# An antibody Fv against an Hpt domain protein

The target is an Hpt domain-containing protein from Labrys, possibly represented here by a single domain. The site is a helical surface that mixes arginines and aspartates with a few aliphatic side chains.

Target sequence: MACCTRRPAAIGCSRFFPIKEASITEDPIARLRLRFVDRARDQLDALRTLAKDLATSTREDHADLVRIAHSLSGASGTFGFPEVSRCAFELETALTTPDGADPAAIRRHLAVLITELEAALG

Starting Fv: VH: QVQLVQSGAEVKKPGASVKVSCKASGYTFTDYDIHWVRQAPGQGLEWMGYIDPDLRVKKYNEKFKGKATMTSDTSASTAYMELSSLRSDDTAVYYCAREESEDGDPFAYWGQGTTVTVSS VL: DIVMTQSPSTLSASVGDRVTITCKASQSVDDMLAWYQQKPGKAPKLLISDANKLQSGVPSRFSGSGSGTEFTLTISSLQPDDFATYFCQQYRSSPLTFGQGTKLEIK

Predicted complex (target, then binder):
């Protein structure tokens, strides 16, 4: 059985049209998703700023990156952005490595997360 | 009982800076955004922006970029707004506000306001 | 930016009157519309969220209606405590924006 025959998420199989945004006034999940998207745009702007700071700084304080990555990792899948959640989790994991974070890996994972957010929020 | 208590009135000369504080109590400071709202004398309300004290994410209304700087100190449960290069048209009452928890965004809790007067 | 326009700008009324204040948005804000009351020298007080959801402790003579671009605040029988300035505010899109205010005065 192909994945498309079991359960379209209202029309969720790849052969169906993408799900359009539900009416915000009568769907509490759609309202929460709208709020998540709004805030994710502000978080994306913050991540862009932190990426620029990483390129010009030798300091290794990553607390702000960890907080944003943790928030996106935990929330994005719930609101229909599983790739953002995965990319955020990978960045968080790289930032919290026990022996210290590898700066090149951090920059790579951060760039991937930014790209994924840009595509998801686009 | 949620309270937002702001610093007192300020009188400043043009070109100076001012830093207004907003001390929060009665809730977990990092769970909610703090918004800043301006009201010039005899005029309406203008949203200046917000700070998320947990994530340290900020959003400024474009009108106030370069004028306002929002920060927070989680150990003191306090949000700050600094206004730079003050001009006479920066004279206003400045409010901090917290959004309502469940659905967000409308401001259920307000500070008492801080009057900033800029005069030569 | 979503422009919020209130009418009237000033309204004179007597105790016991029914009063309606209108707020129009330059584009749809769905039901994401709040109403505030402000008395001189005080911070605004939230009356209504989500266009028609009355806040706890707000008297039942206040009601809100509308969706999309056109909203009303109604006070069914004015009391002396209701003479104040009223603002609508949208929170659908950043930047958050307020109407210019409606001053409700004693006739």
């Amino acid at each position: 059985m192909a994945c498309c025959t079991r359960r379209p998420a209202a029309i969720g199989c790849s052969r169906f049209f993408p799900i359009k945004e539900a009416s915000i006034t009568e769907d509490p999940i759609a309202r929460l998703r709208l709020r998540f998207v709004d805030r994710a745009r502000d978080q994306l702007d913050a991540l862009r700023t932190l990426a620029k700071d990483l390129a010009t700084s030798t300091r290794e304080d990553h607390a702000d990156l960890v907080r944003i990555a943790h928030s996106l990792s935990g929330a994005s899948g719930t609101f229909g952005f599983p790739e953002v959640s995965r990319c955020a989790f990978e960045l968080e994991t790289a930032l919290t490595t026990p022996d210290g974070a590898d700066p090149a890996a951090i920059r790579r994972h951060l760039a991937v997360l930014i790209t994924e957010l840009e595509a998801a929020l686009g | 009982q949620v309270q937002l208590v702001q610093s007192g009135a300020e009188v400043k000369k043009p070109g100076a800076s001012v830093k207004v504080s907003c001390k929060a109590s009665g809730y977990t400071f990092t769970d909610y955004d703090i918004h800043w709202v301006r009201q010039a004398p005899g005029q309406g309300l203008e949203w200046m922006g917000y700070i998320d004290p947990d994530l340290r994410v900020k959003k400024y209304n474009e009108k106030f970029k370069g004028k306002a700087t929002m920060t927070s100190d989680t150990s003191a449960s306090t949000a700050y707004m600094e206004l730079s290069s003050l001009r006479s048209d920066d004279t206003a009452v400045y409010y901090c506000a917290r959004e309502e928890s469940e659905d967000g965004d409308p401001f259920a809790y307000w500070g008492q306001g801080t009057t900033v007067t800029v005069s030569s | 930016d979503i422009v919020m326009t209130q009418s009237p700008s000033t309204l004179s009324a007597s105790v016991g009157d029914r009063v309606t204040i209108t707020c129009k948005a330059s584009q749809s804000v769905d039901d994401m519309l709040a109403w505030y009351q402000q008395k001189p020298g005080k911070a605004p007080k939230l009356l209504i969220s989500d266009a028609n959801k009355l806040q706890s402790g707000v008297p039942s003579r206040f009601s809100g209606s509308g969706s999309g671009t056109e909203f009303t605040l109604t006070i069914s029988s004015l009391q002396p405590d209701d003479f104040a300035t009223y603002f609508c505010q949208q929170y659908r899109s950043s930047p958050l924006t307020f109407g210019q205010g409606t001053k409700l005065e004693i006739k």

Nothing here comes from a binding experiment: structures and outcomes alike are computed. Antibody residues are marked HC (heavy chain) or LC (light chain), and unmarked residues belong to the target. Numbering is sequential along each chain. Each step mutates the best design so far, the incumbent, and is compared with it.

## HC CDR2 and the CDR3 loops

Step 1 is HC D52G, at an aspartate that only grazes Arg39. Predicted affinity is essentially unchanged, and the starting design remains the incumbent. The glycine also grazes Arg39, while the pose shifts: HC Val57 gains contact with Arg39, HC Leu55 leaves Ser71, and HC Arg56 moves from beside Arg67 toward Asp64 and Arg59. These gains and losses may cancel.

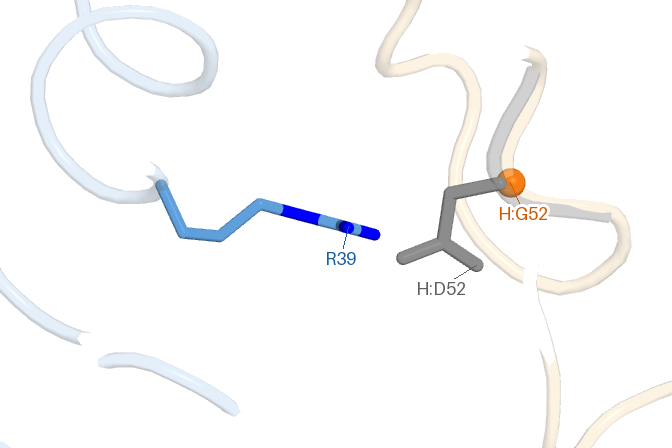
HC D52G near target Arg39, with the old side chain gray, the new residue orange and the target blue. Here and below, any dashes link polar atoms that lie close in one sampled model; the text counts only contacts that most of the models share.

Step 2 combines HC L55F/LC R92L. HC Leu55 rests against Gln43, Arg67 and Ser71, and LC Arg92 against Leu34. Predicted affinity falls sharply, and the pair is dropped. No reliable pose emerges. The phenyl ring may crowd its neighbours, or the arginine may be missed, but the effects cannot be separated.

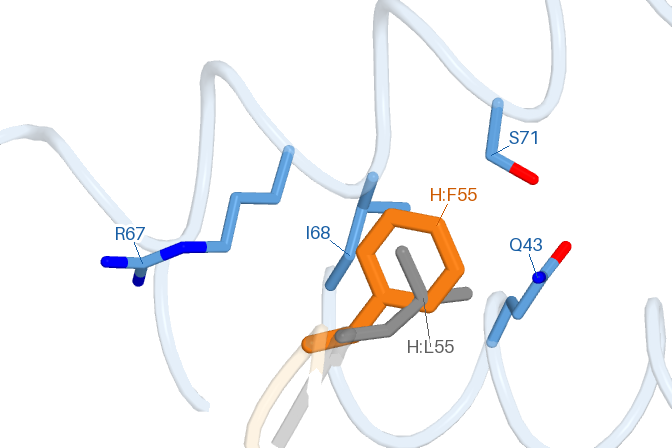
HC L55F laid onto the earlier pose, with target Gln43, Arg67, Ile68 and Ser71.

Step 3, HC E99Y/LC R92I, replaces a glutamate salt-bridged to Arg39 along with the arginine on Leu34. The variant is far inferior by the score and is set aside. It cannot be placed with confidence; lost charge pairing at Arg39 is one plausible cause.

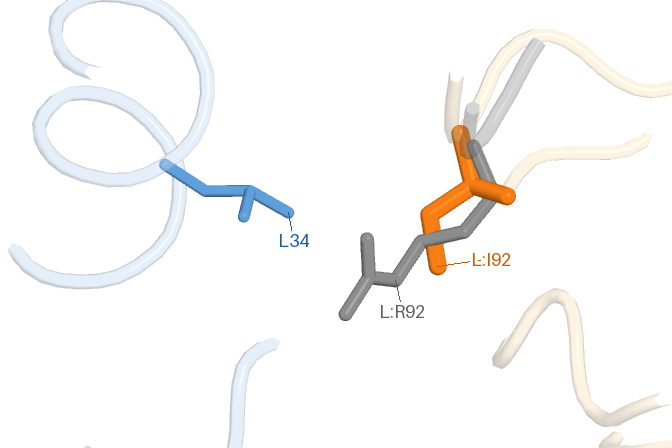
LC R92I laid onto the earlier pose, beside target Leu34.

In step 4, HC E99W/LC D30V changes the same glutamate and an aspartate lying against Ile24. Predicted affinity is much lower, so the incumbent stays. The binding geometry is again uncertain. Both aromatic replacements of HC Glu99 fit a preference for an acid near Arg39, though neither is tested alone.

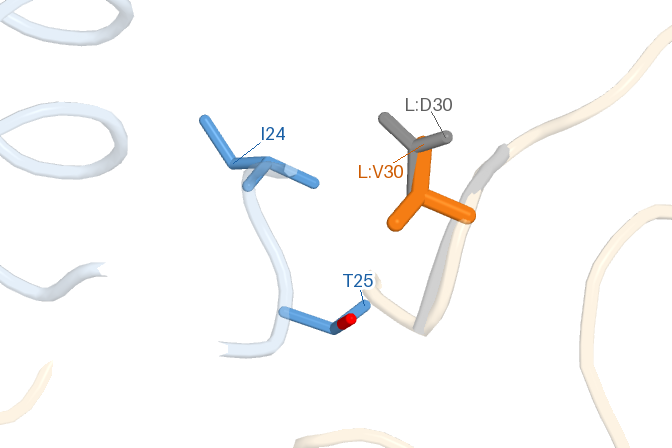
LC D30V laid onto the earlier pose, with target Ile24 and Thr25.

## Around Asp42 and Leu34

Step 5 introduces HC Y50F/LC R92W. HC Tyr50 lies against Arg39 and Asp42 and hydrogen-bonds to the latter, while LC Arg92 touches Leu34. Predicted affinity falls steeply, and neither mutation is kept. There is no dependable pose to inspect. Phenylalanine lacks the hydroxyl for that hydrogen bond, and tryptophan may be too bulky beside Leu34.

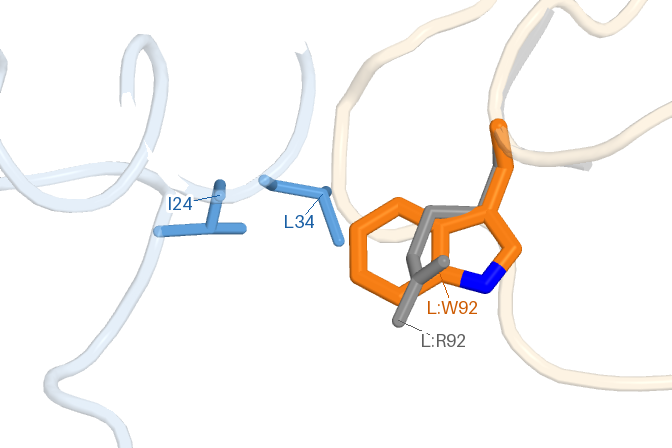
LC R92W laid onto the earlier pose, with target Ile24 and Leu34.

Step 6, HC D105Q/LC R92M, alters an aspartate with no persistent target contact and, again, the arginine on Leu34. This variant is inferior by the score and is discarded. Methionine still touches Leu34 and glutamine finds no steady partner, so the contacts do not explain the loss.

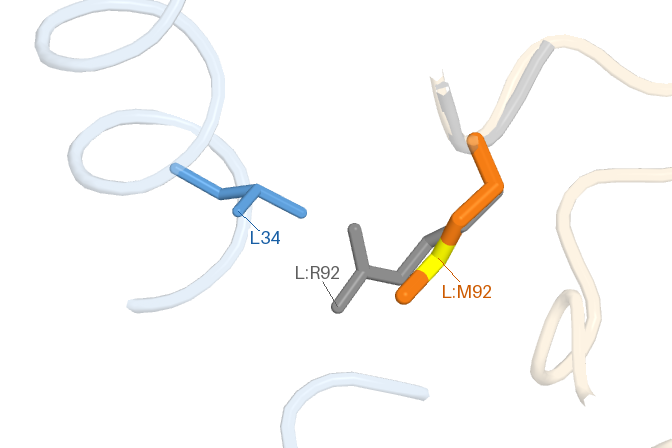
LC R92M beside target Leu34, with the old binder laid onto the new pose.

Step 7 is HC K59M, at a lysine that lies against Asp42 and forms a salt bridge with it. Predicted affinity is far lower, and the lysine stays. The variant has no trustworthy pose. Since methionine is similar in length but neutral, this single mutation suggests that the positive charge matters here.

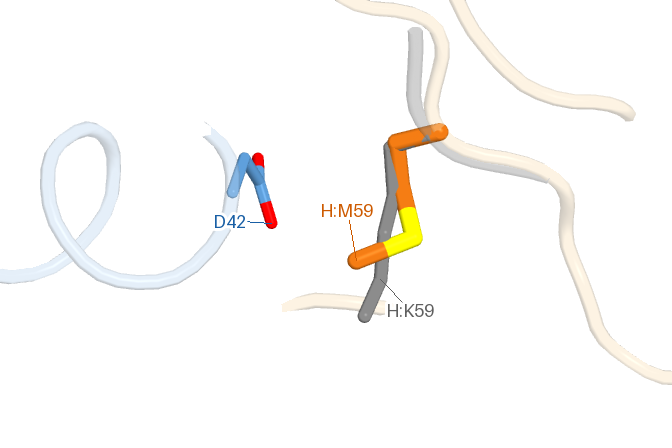
HC K59M laid onto the earlier pose, beside target Asp42.

## The CDR1 loops and the central charges

Step 8 pairs HC D31S/LC D31N. HC Asp31 has no steady partner, whereas LC Asp31 touches Thr25 and forms a salt bridge with Arg31. Predicted affinity rises, and the variant becomes the incumbent. HC Ser31 still makes no lasting contact, and LC Asn31 keeps Thr25 but loses the bridge. The contacts offer no clear reason for the gain. Removing surplus negative charge from these acidic loops may help, but neither mutation can be credited alone.

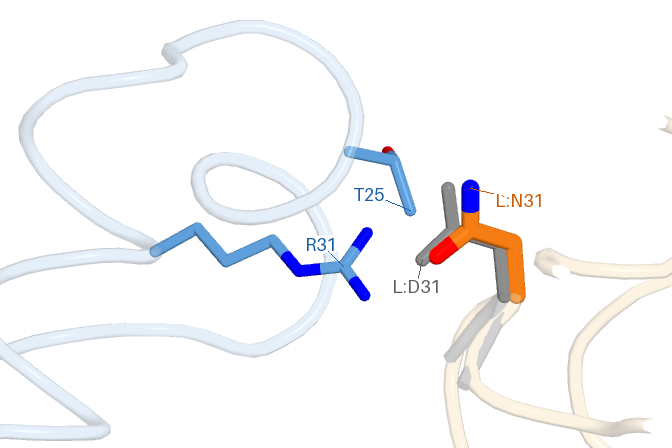
LC D31N with target Thr25 and Arg31.

Step 9, LC D30L, replaces an aspartate that now only brushes Glu21, Ile24 and Thr25. Predicted affinity holds about level, leaving the incumbent in place. Leucine settles against Glu21 and Ile24, but LC Asn31 loses Thr25, perhaps an even trade.

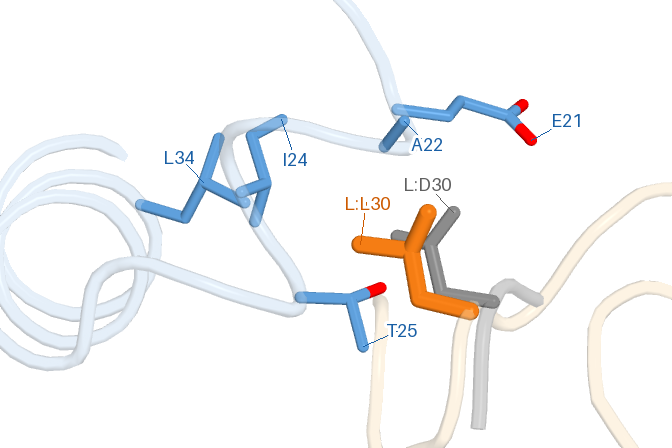
LC D30L with target Glu21, Ala22, Ile24, Thr25 and Leu34.

In step 10, HC D33Y/K59H replaces the aspartate salt-bridged to Arg35 and Arg39 and the lysine paired with Asp42. Predicted affinity is lower, and the pair is not retained. Tyrosine touches and hydrogen-bonds to Arg39, and histidine does likewise with Asp42. Arg39 also gains a backbone hydrogen bond with HC Glu102 but loses a salt bridge to HC Asp52. Hydrogen bonds seem to be incomplete substitutes for charge pairs here.

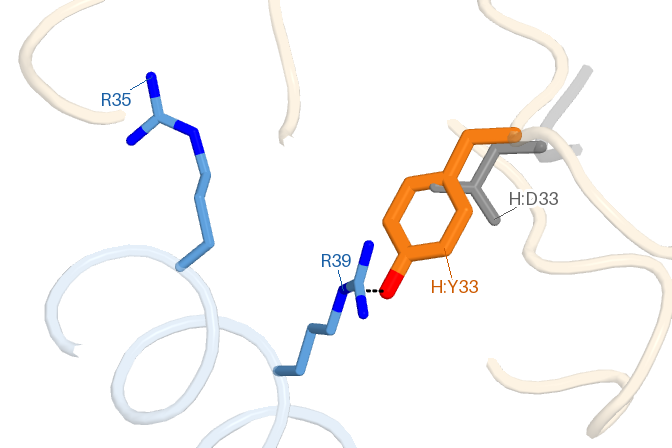
HC D33Y with target Arg35 and Arg39.

Step 11, HC K59Y/E102W, changes the lysine on Asp42 and a glutamate that skims Arg35. By the score the variant is far inferior, and the incumbent stands. No convincing pose is found. The result agrees with a need for positive charge opposite Asp42, although the tryptophan may contribute.

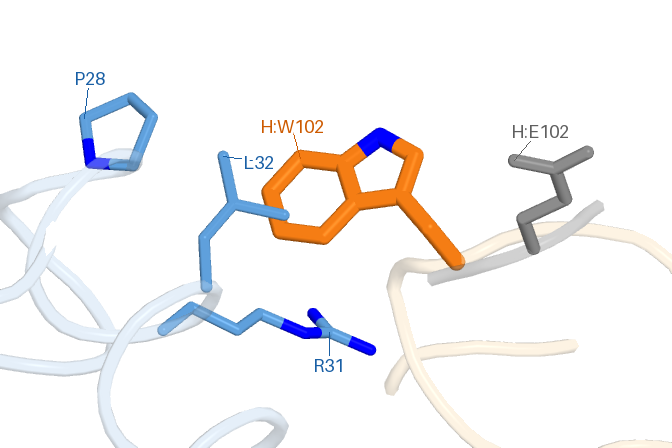
HC E102W laid onto the earlier pose, with target Pro28, Arg31 and Leu32.

## The flank at Asp64 and Arg67

Step 12 brings HC L55G/D103I. The leucine contacts Gln43, Arg67 and Ser71, and the aspartate contacts Leu32. Predicted affinity is higher, and both mutations are carried forward. Glycine has no steady contact, and isoleucine only grazes Arg35 and Arg39.

In the shifted pose, HC Asp54 forms a salt bridge with Arg67, while HC Arg56 leaves that like charge and touches Leu50. HC Asp33 and HC Glu99 lose their bridges to Arg35. A smaller, more flexible residue may let the loop match charges better, though its effect is not isolated.

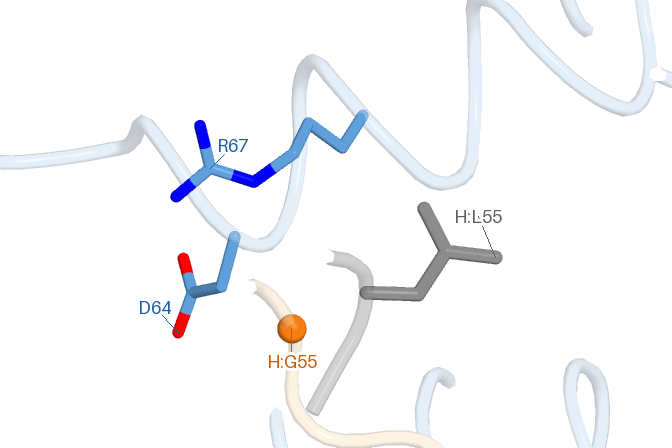
HC L55G with target Asp64 and Arg67, the old binder laid onto the new pose.

Step 13 is HC R56H. The arginine touches Leu50 and Asp64 and forms salt bridges with Asp53 and Asp64, but also sits close to Arg59. The variant is superior by the score and takes over as incumbent. The pose shifts again, with histidine resting on Asp64 and hydrogen-bonding to it. Relief of repulsion from Arg59 may outweigh the lost bridges.

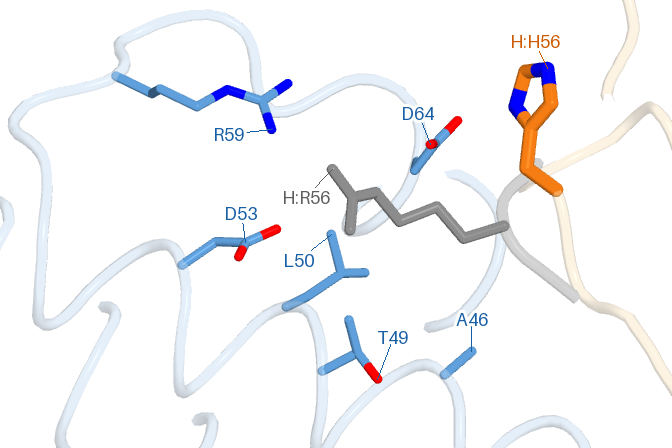
HC R56H with target Ala46, Thr49, Leu50, Asp53, Arg59 and Asp64.

## LC CDR1 against Ile24 and Leu34

In step 14, LC N31S/M32W replaces the asparagine on Thr25 and the methionine lying among Ile24, Arg31 and Leu34. Predicted affinity falls a long way, and the incumbent is retained. Serine keeps Thr25, and tryptophan adds Arg35 to the methionine's partners, but LC Arg92 loses Leu34. The rigid indole may disturb neighbouring packing, though the serine could share responsibility.

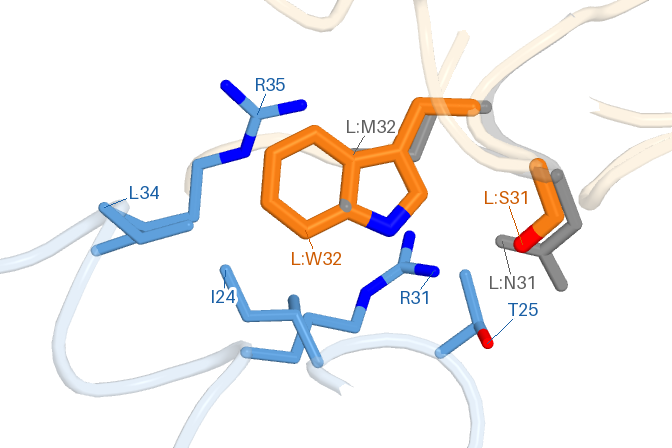
LC N31S/M32W with target Ile24, Thr25, Arg31, Leu34 and Arg35.

## The whole interface

The best design is that of step 13, carrying HC D31S/L55G/R56H/D103I and LC D31N. Its predicted affinity is far higher than the starting design's, and its interface is modelled with confidence.

Final Fv: VH: QVQLVQSGAEVKKPGASVKVSCKASGYTFTSYDIHWVRQAPGQGLEWMGYIDPDGHVKKYNEKFKGKATMTSDTSASTAYMELSSLRSDDTAVYYCAREESEIGDPFAYWGQGTTVTVSS VL: DIVMTQSPSTLSASVGDRVTITCKASQSVDNMLAWYQQKPGKAPKLLISDANKLQSGVPSRFSGSGSGTEFTLTISSLQPDDFATYFCQQYRSSPLTFGQGTKLEIK

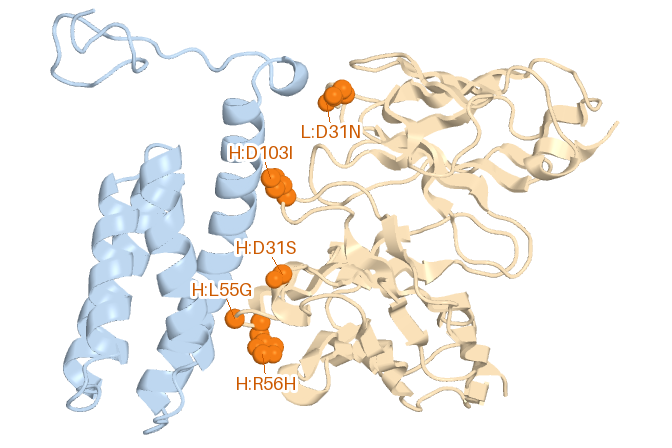
The final complex, with the target pale blue, the binder pale orange and the side chains that differ from the start as orange spheres.

The predictions favor acids facing the target's arginines: HC Asp33 and HC Asp52 at Arg39, HC Asp54 at Arg67, and HC Asp105 and LC Asp50 at Arg31. Opposite Asp42 they favor the hydrogen-bonding HC Tyr50 and the positive HC Lys59, although the final model shows that lysine in contact without its salt bridge. On the flank, they favor histidine over arginine at HC 56, in a loop with glycine at HC 55 and with HC Val57 against Ile68. Around Leu34, the flexible LC Met32 and LC Arg92 supply the packing.

The predictions argue most directly against neutralizing HC Lys59. They also disfavor replacing LC Arg92 or placing large aromatics at HC 33, 55, 99 or 102 or at LC 32, though this evidence comes only from paired mutations. Not every salt bridge needs preserving: those of LC Asp31 and HC Arg56 disappear as predicted affinity rises.